# Editing a nanobody against a transposase IS30-like HTH domain-containing protein

The target was a transposase IS30-like HTH domain-containing protein from Eubacteriales.

Target sequence: MENKEKKTKHTRLKYADRIEIQRLIEEGCTKTEIAEKIGVHFSTIYREIIRGGTPYSADEAQRRLTGE

Starting nanobody, numbered sequentially along the chain: QVQLVESGGGLVQAGGSLRLSCAASGYGFDRYVMGWFRQAPGKEREGVAAMNARGTRTLYADSVKGRFTISRDKGKNTVYLQMDSLKPEDTATYYCAAATVLENFKGYEQWGQGTQVTVSS

Predicted structure:
Amino acid sequence: MENKEKKTKHTRLKYADRIEIQRLIEEGCTKTEIAEKIGVHFSTIYREIIRGGTPYSADEAQRRLTGE
Amino acid sequence: QVQLVESGGGLVQAGGSLRLSCAASGYGFDRYVMGWFRQAPGKEREGVAAMNARGTRTLYADSVKGRFTISRDKGKNTVYLQMDSLKPEDTATYYCAAATVLENFKGYEQWGQGTQVTVSS
């Protein structure tokens, strides 16, 4: 039953993480690749992409955390 | 939001070539993944080709590899599909679409109206 390694960090995404996510999206990384590079679970990236809008915006994602 | 308009479709003989264009207007073209899809009557829409925002990664359906080439021109906010060695099975309405993340032809949220390509035998 092993899903995947528990080496991912369990910290909340910070603004710096969101800037890196934006860069990785532009480079064409998949959600799985982004999760690996940032060091978080896939579900964190999945929800983050939705939060950041289309096209993904680190600033929009950060803003929506607090104000929806 | 980006608005997408396809052009360049038409009737062509098998073995021929066409180049489709997709003009994008609105905000954020340079940050979208762009893709081409097609749909023949009675069939589900399928992905054909896609390219990340930077133009450094591409995806192609197996059925078009080596025959179709996606490209983009940032100066004209346009994405292209060069279609060579066309076959009757390539007959379909072709759609341009935009997404946030490069995935296996999933997550496309903005769509053009389509342009018809007909390949006669």

All structures and binding outcomes described here were computational predictions, and none was measured.

## Round 1: T100V

T100V, in the nanobody's CDR3, gave a better predicted binder. The starting design could not be placed reliably on the target, whereas the variant settled with V100 against target I49, T54 and Y56. Valine resembles threonine in shape but has a methyl in place of the hydroxyl, which probably suited the nonpolar faces of these residues. The variant became the parent, the design on which subsequent edits were made.

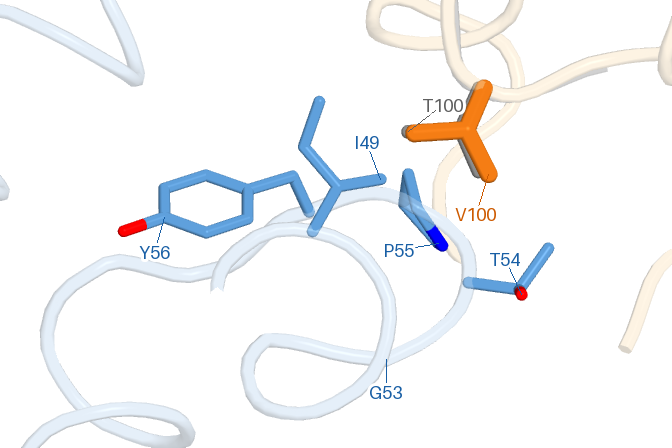
T100V beside target I49, T54 and Y56, with the old side chain in gray, the new one in orange and target residues in blue. Here and below, any dashes link polar atoms that lie close in one sampled model; the text counts only contacts that most of the models share.

## Round 2: N52S

N52S, in CDR2, was predicted to stabilize the complex. N52 had hydrogen-bonded to the backbone of target E26 and E27 and rested against E27 and G28. Serine kept only the bond to E27, but its neighbors gained bonds: binder A53 paired backbone to backbone with target E26, and binder T56 reached the E27 backbone. The smaller side chain may have let the loop sit closer. The edit was kept.

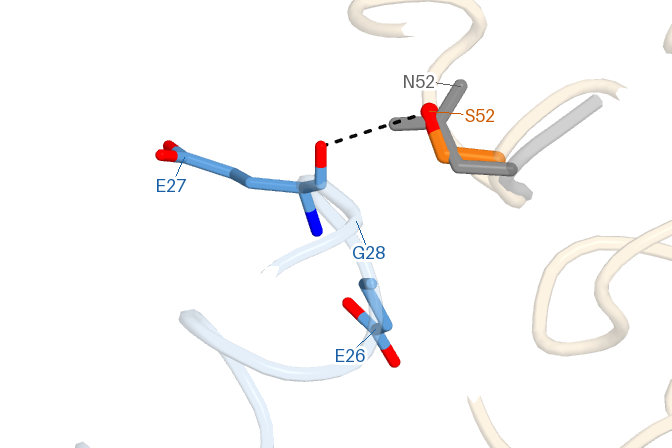
N52S with target E26, E27 and G28.

## Round 3: V101F

V101F, in CDR3, made a poorer predicted binder. Valine had touched target I25, T30 and I49, and phenylalanine exchanged T30 for K31. Contacts appeared elsewhere, including a salt bridge from binder E103 to target K31, but binder Y32 and V100 both came away from target T54. The ring was perhaps accommodated only by shifting the nanobody. The parent retained valine.

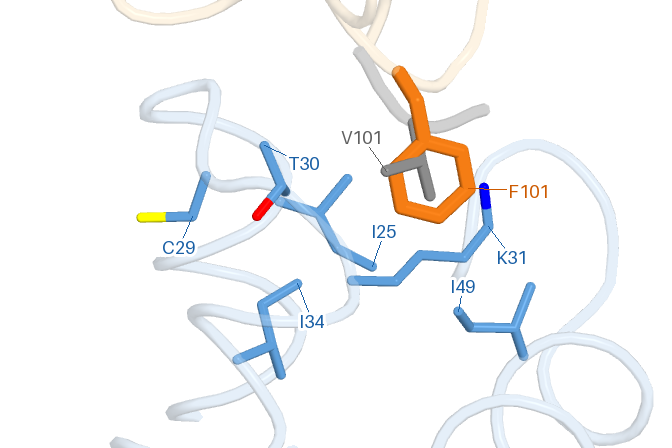
V101F among target I25, T30, K31 and I49.

## Round 4: N104G

The CDR3 edit N104G yielded a better predicted binder. Neither asparagine nor glycine touched the target consistently, but the adjacent binder E103 gained a salt bridge with target K31. Glycine permits backbone angles that other residues disfavor, so it may have helped the loop present that glutamate. G104 was carried forward.

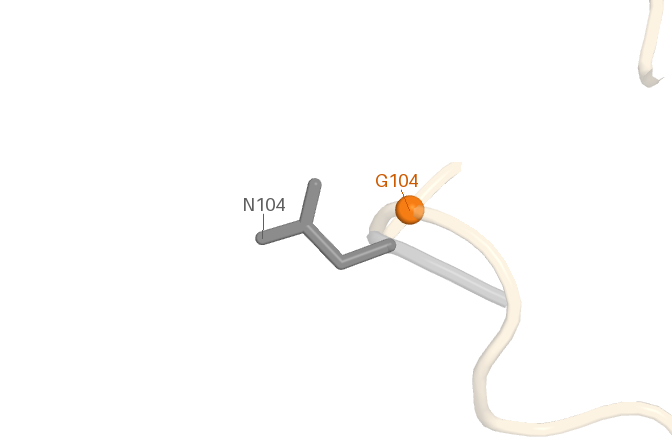
N104G, with no target residue near enough to be drawn.

## Round 5: Y32F, V33T, K106R and Y108F

Together, Y32F and V33T in CDR1 and K106R and Y108F in CDR3 were predicted to stabilize the complex. Binder F32 lay against target T54 and P55 as tyrosine had, although the hydrogen bond to the T54 backbone was gone. The other edited positions had no persistent contact before or after. The contacts did not explain the gain, and no single edit could be credited. All four entered the parent.

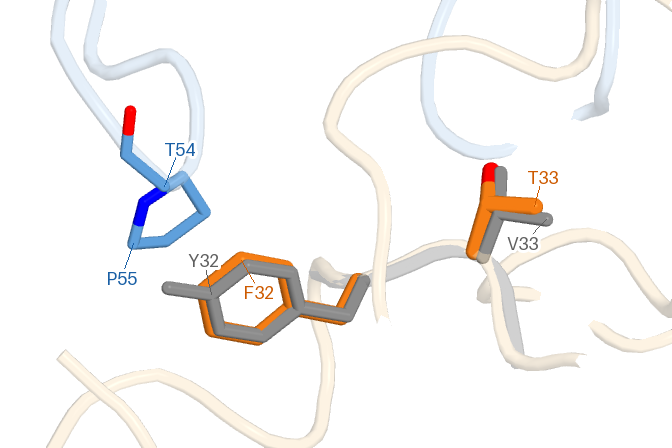
Y32F and V33T with target T54 and P55.

## Round 6: S52K

S52K produced a much poorer predicted binder. Serine had bonded to the backbone of target E27, and with lysine the nanobody no longer had a dependable placement. A long, charged side chain probably could not fit where CDR2 approached the target's main chain, consistent with the earlier preference for serine over asparagine. The edit was dropped.

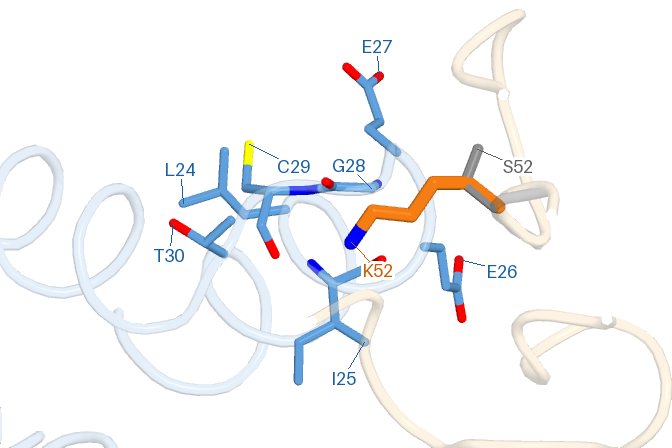
S52K overlaid on the parent's pose, near target E26, E27 and G28.

## Round 7: F32W

F32W was predicted to destabilize the complex. Tryptophan touched target T54 and P55 just as phenylalanine had, but binder V100 lost its contact with target Y56. Because binder positions 32 and 100 shared this target loop, the larger ring may have disturbed the fit of the valine. F32 stayed.

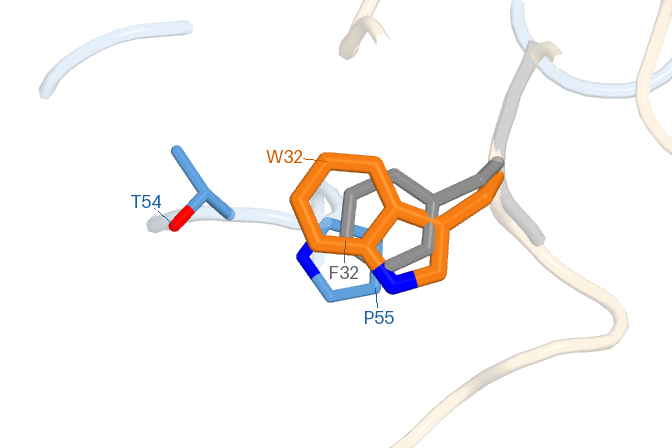
F32W beside target T54 and P55.

## Round 8: V100T

Restoring the original threonine with V100T gave a poorer predicted binder. In this parent V100 rested on target T54 and Y56, and threonine retained only Y56. With side-chain size almost unchanged, the result again suggested that a hydroxyl was less welcome here than a methyl, perhaps because it had to shed water without gaining a partner. Valine was retained.

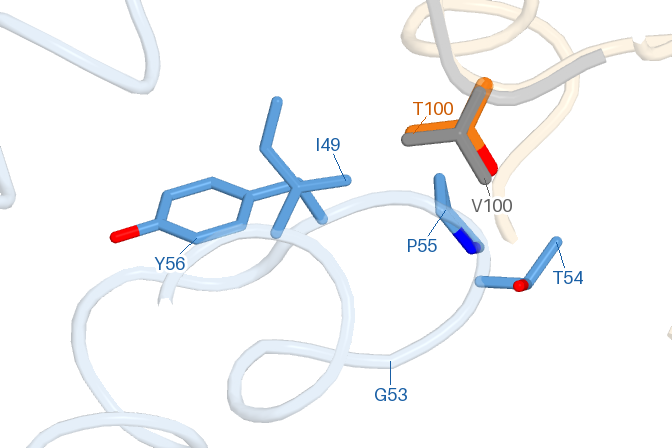
V100T with target I49, T54 and Y56.

## Round 9: A53H, R54Y, R57K and E103A

The combination of A53H, R54Y and R57K in CDR2 with E103A in CDR3 was predicted to destabilize the complex greatly. No credible binding arrangement emerged. In the parent, A53 had lain against target E26, while salt bridges joined binder R54 to target E26 and E27, binder R57 to target E33, and binder E103 to target K31. Removing the charges at 54 and 103 while adding bulk at 53 plausibly undermined both loops, though the effects could not be separated. The parent was unchanged.

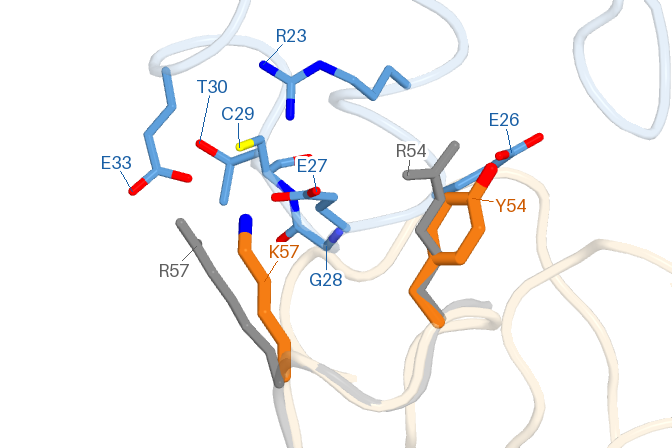
R54Y and R57K superimposed on the parent's pose, with target R23, E26, E27, G28 and E33.

## Round 10: F32P

With F32P, the nanobody became a far poorer predicted binder. Phenylalanine had covered target T54 and P55, whereas proline only grazed P55. Binder R31 also lost its contacts with target E26 and P55 and its hydrogen bond to the Y56 backbone. New contacts from binder D30, V100 and Q110 did not compensate. Besides removing the aromatic ring, proline probably reshaped CDR1 through its constrained backbone. It was not adopted.

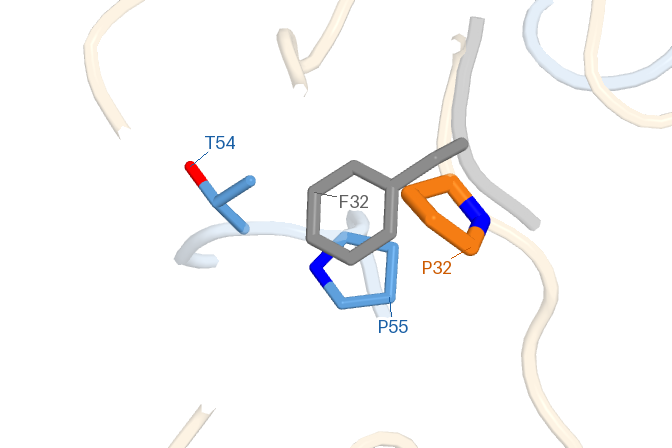
F32P next to target T54 and P55.

## Round 11: R31K, S52T, R57K and E103D

R31K, S52T, R57K and E103D, spread over all three CDRs, were predicted to destabilize the complex severely. The variant had no reliable docking position. Each replaced residue had hydrogen-bonded to the target's backbone: binder R31 to Y56, S52 to E27, R57 to G28 and E103 to K31. The edits preserved charge and polarity but altered reach or shape, to which such bonds are sensitive. Which mattered most was unresolved, and none was kept.

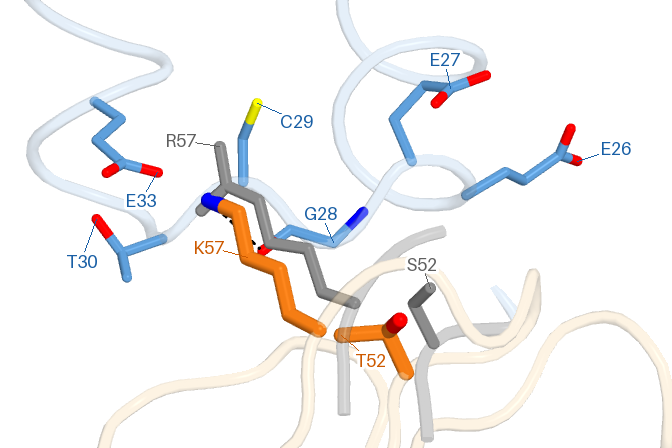
R57K and S52T with target E26, E27, G28, C29 and E33.

## Round 12: E103T

E103T resulted in a much poorer predicted binder. Glutamate had lain along target T30 and K31, engaging K31 through both a backbone hydrogen bond and a salt bridge. Threonine made no lasting contact, and binder V101 lost target T30 as well. A short, neutral side chain apparently could not hold this part of CDR3 against the target. The parent kept E103.

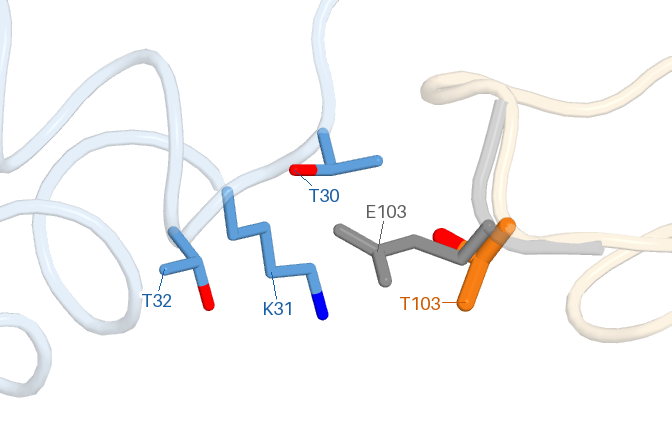
E103T with target T30, K31 and T32.

## Round 13: G28R

G28R, in CDR1, left the predicted stability of the complex essentially unchanged. Both glycine and arginine merely brushed target P55. Binder R31 gained a salt bridge with target E26 but gave up its bond to the backbone of target Y56, changes that may have offset each other. With no clear advantage, the edit was set aside.

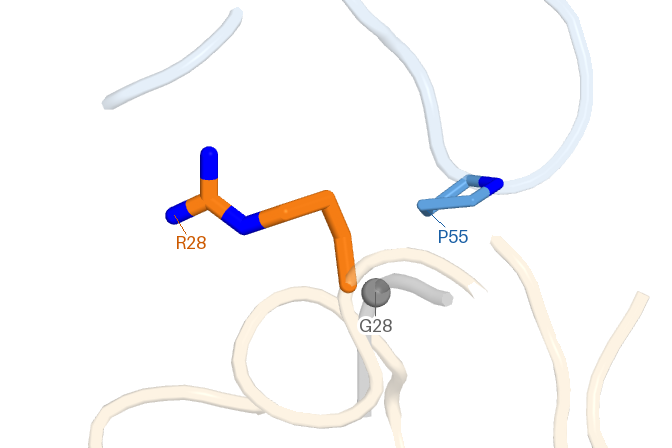
The binder's G28R edit and target P55.

## Round 14: R54N, T56H, R57K and V100Q

R54N, T56H, R57K and V100Q together made a poorer predicted binder. Binder N54 kept the backbone pairing with target E26 and hydrogen-bonded to E27, but lacked arginine's salt bridges and its contact with target R23. Binder H56 bonded to target E27, while binder S52 lost its bond there. Binder K57 preserved the links to target G28 and E33 but no longer touched C29.

In CDR3, Q100 stayed on target T54, left Y56 and bonded to the G53 backbone. The new hydrogen bonds seemingly did not repay the lost charge pairing and nonpolar contact, although no edit could be blamed individually. The set was discarded.

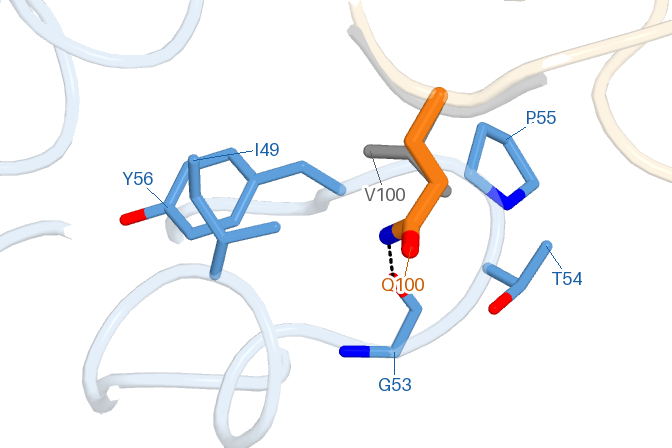
V100Q among target I49, G53, T54 and Y56.

## Round 15: R31L, S52T, R54K and E103D

A large destabilization of the complex was predicted for R31L, S52T, R54K and E103D. The nanobody could not be positioned with confidence. In the parent, binder R31 and R54 both met target E26, binder S52 bonded to target E27, and binder E103 paired with target K31. S52T and E103D had also appeared in round 11, which cast suspicion on them without isolating either. The parent stood.

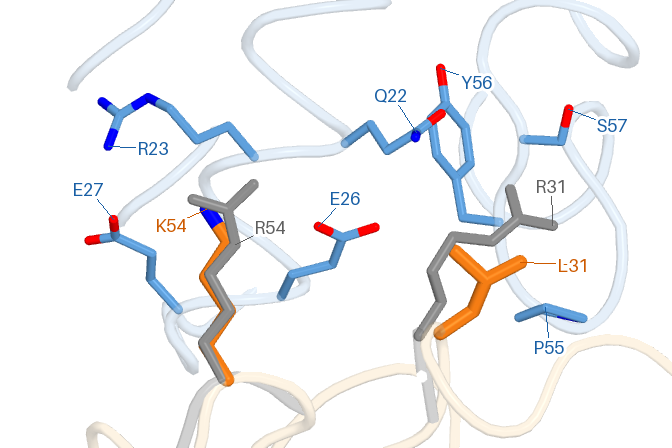
R31L and R54K placed on the parent's pose, with target R23, E26, E27, P55 and Y56.

## Round 16: V101H

V101H gave a far poorer predicted binder. Histidine kept valine's contacts with target I25 and T30, added K31 and bonded to the C29 backbone, but lost I49. Binder V100 also parted from target Y56, and binder E103 lost target T30 and its bond to the K31 backbone. As with phenylalanine, a ring seemed to displace neighboring residues, and histidine's polarity may have added a cost beside the isoleucines. V101 remained.

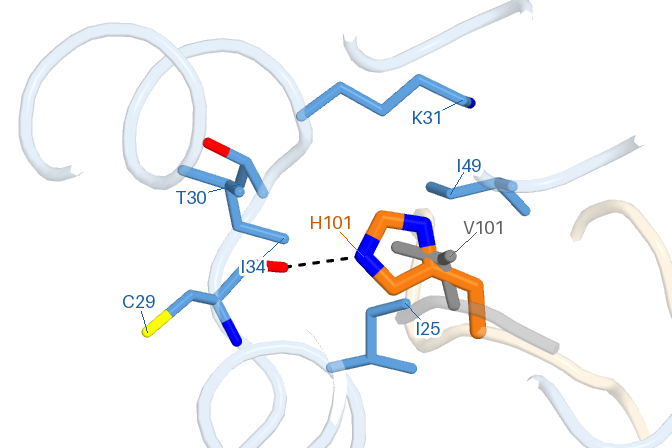
V101H with target I25, C29, T30, K31 and I49.

## Round 17: E103D

On its own, E103D was predicted to destabilize the complex. Aspartate, one methylene shorter, scarcely reached target K31 and made neither of glutamate's polar bonds, while binder V101 lost target T30. The penalty was milder than with threonine, suggesting that charge helped but needed sufficient reach. It was also milder than in rounds 11 and 15, so the accompanying edits probably contributed there. Glutamate was retained.

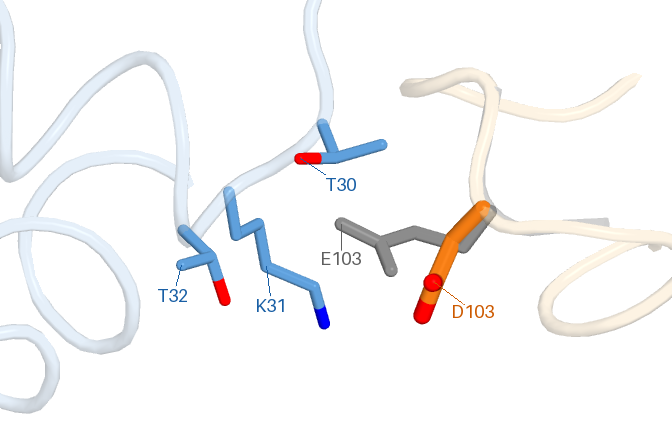
E103D beside target T30, K31 and T32.

## Round 18: G28F, F32P, S52H and V100L

Combining G28F, F32P, S52H and V100L produced a much poorer predicted binder. No trustworthy arrangement remained to compare with the parent, in which F32 and V100 had shared target T54 and S52 had bonded to target E27. F32P had already been costly alone, and histidine may have crowded position 52. Little could be inferred about G28F or V100L, and none of the edits was carried forward.

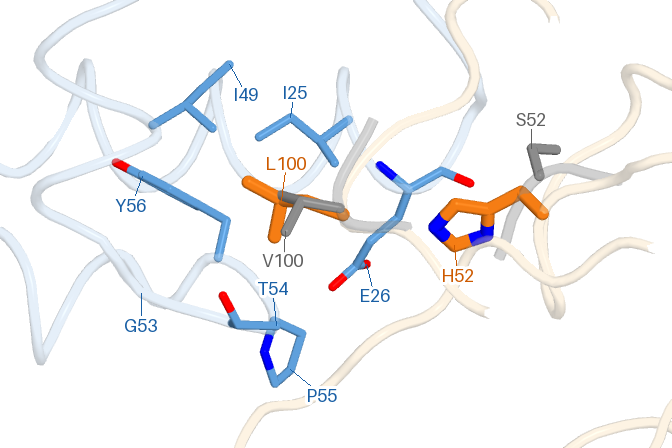
V100L and S52H overlaid on the parent's pose, with target I25, E26, I49, T54 and Y56.

## Round 19: V100A

V100A was predicted to destabilize the complex substantially. Alanine still touched target T54 but fell short of Y56, and binder V101 came off target T30. Nonpolar character alone thus appeared insufficient: valine's branches probably filled space that helped seat the loop. The edit was rejected.

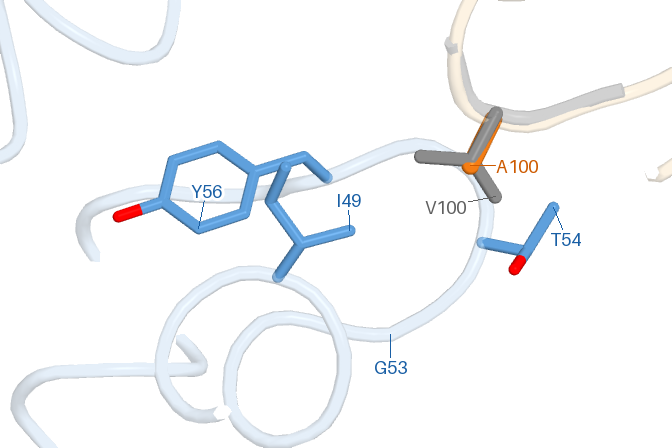
V100A with target I49, G53, T54 and Y56.

## The final design

The best design was the parent established in round 5, which carried Y32F, V33T, N52S, T100V, N104G, K106R and Y108F. It was a far better predicted binder than the starting nanobody, and its interface was modelled with confidence.

Final sequence: QVQLVESGGGLVQAGGSLRLSCAASGYGFDRFTMGWFRQAPGKEREGVAAMSARGTRTLYADSVKGRFTISRDKGKNTVYLQMDSLKPEDTATYYCAAAVVLEGFRGFEQWGQGTQVTVSS

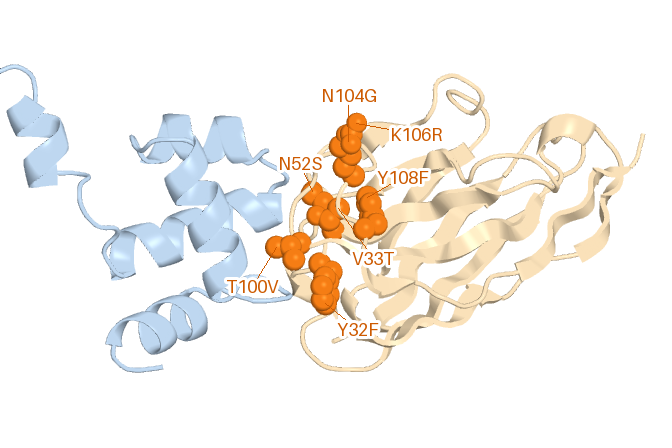
The whole final complex, with the target in pale blue, the binder in pale orange and side chains that differ from the start as orange spheres.

## What the target wanted from a binder

The predictions favored compact, nonpolar side chains at binder positions 100 and 101. V100 met target T54 and Y56 and outperformed both threonine and alanine. V101 met target I25, T30 and I49 and outperformed phenylalanine and histidine. Beside them, L102 touched target G28, and position 103 did best with glutamate, whose charge and length suited target K31. Glycine was preferred to asparagine at 104, possibly for its flexibility.

In CDR2, the favored arrangement had a small serine at 52, with S52, A53, R54, T56 and R57 hydrogen-bonding along the target backbone from E26 to G28. The arginines also complemented target E26, E27 and E33, although neither was edited alone. In CDR1, phenylalanine at 32 suited target T54 and P55 better than tryptophan or proline did, while binder R31 spanned target E26, P55 and Y56.

The predictions argued against bulk at binder positions 52 and 101, proline at 32, a smaller or more polar residue at 100, and a shorter or neutral one at 103. They also cautioned against assuming that conservative edits were harmless at residues bonded to the target's backbone.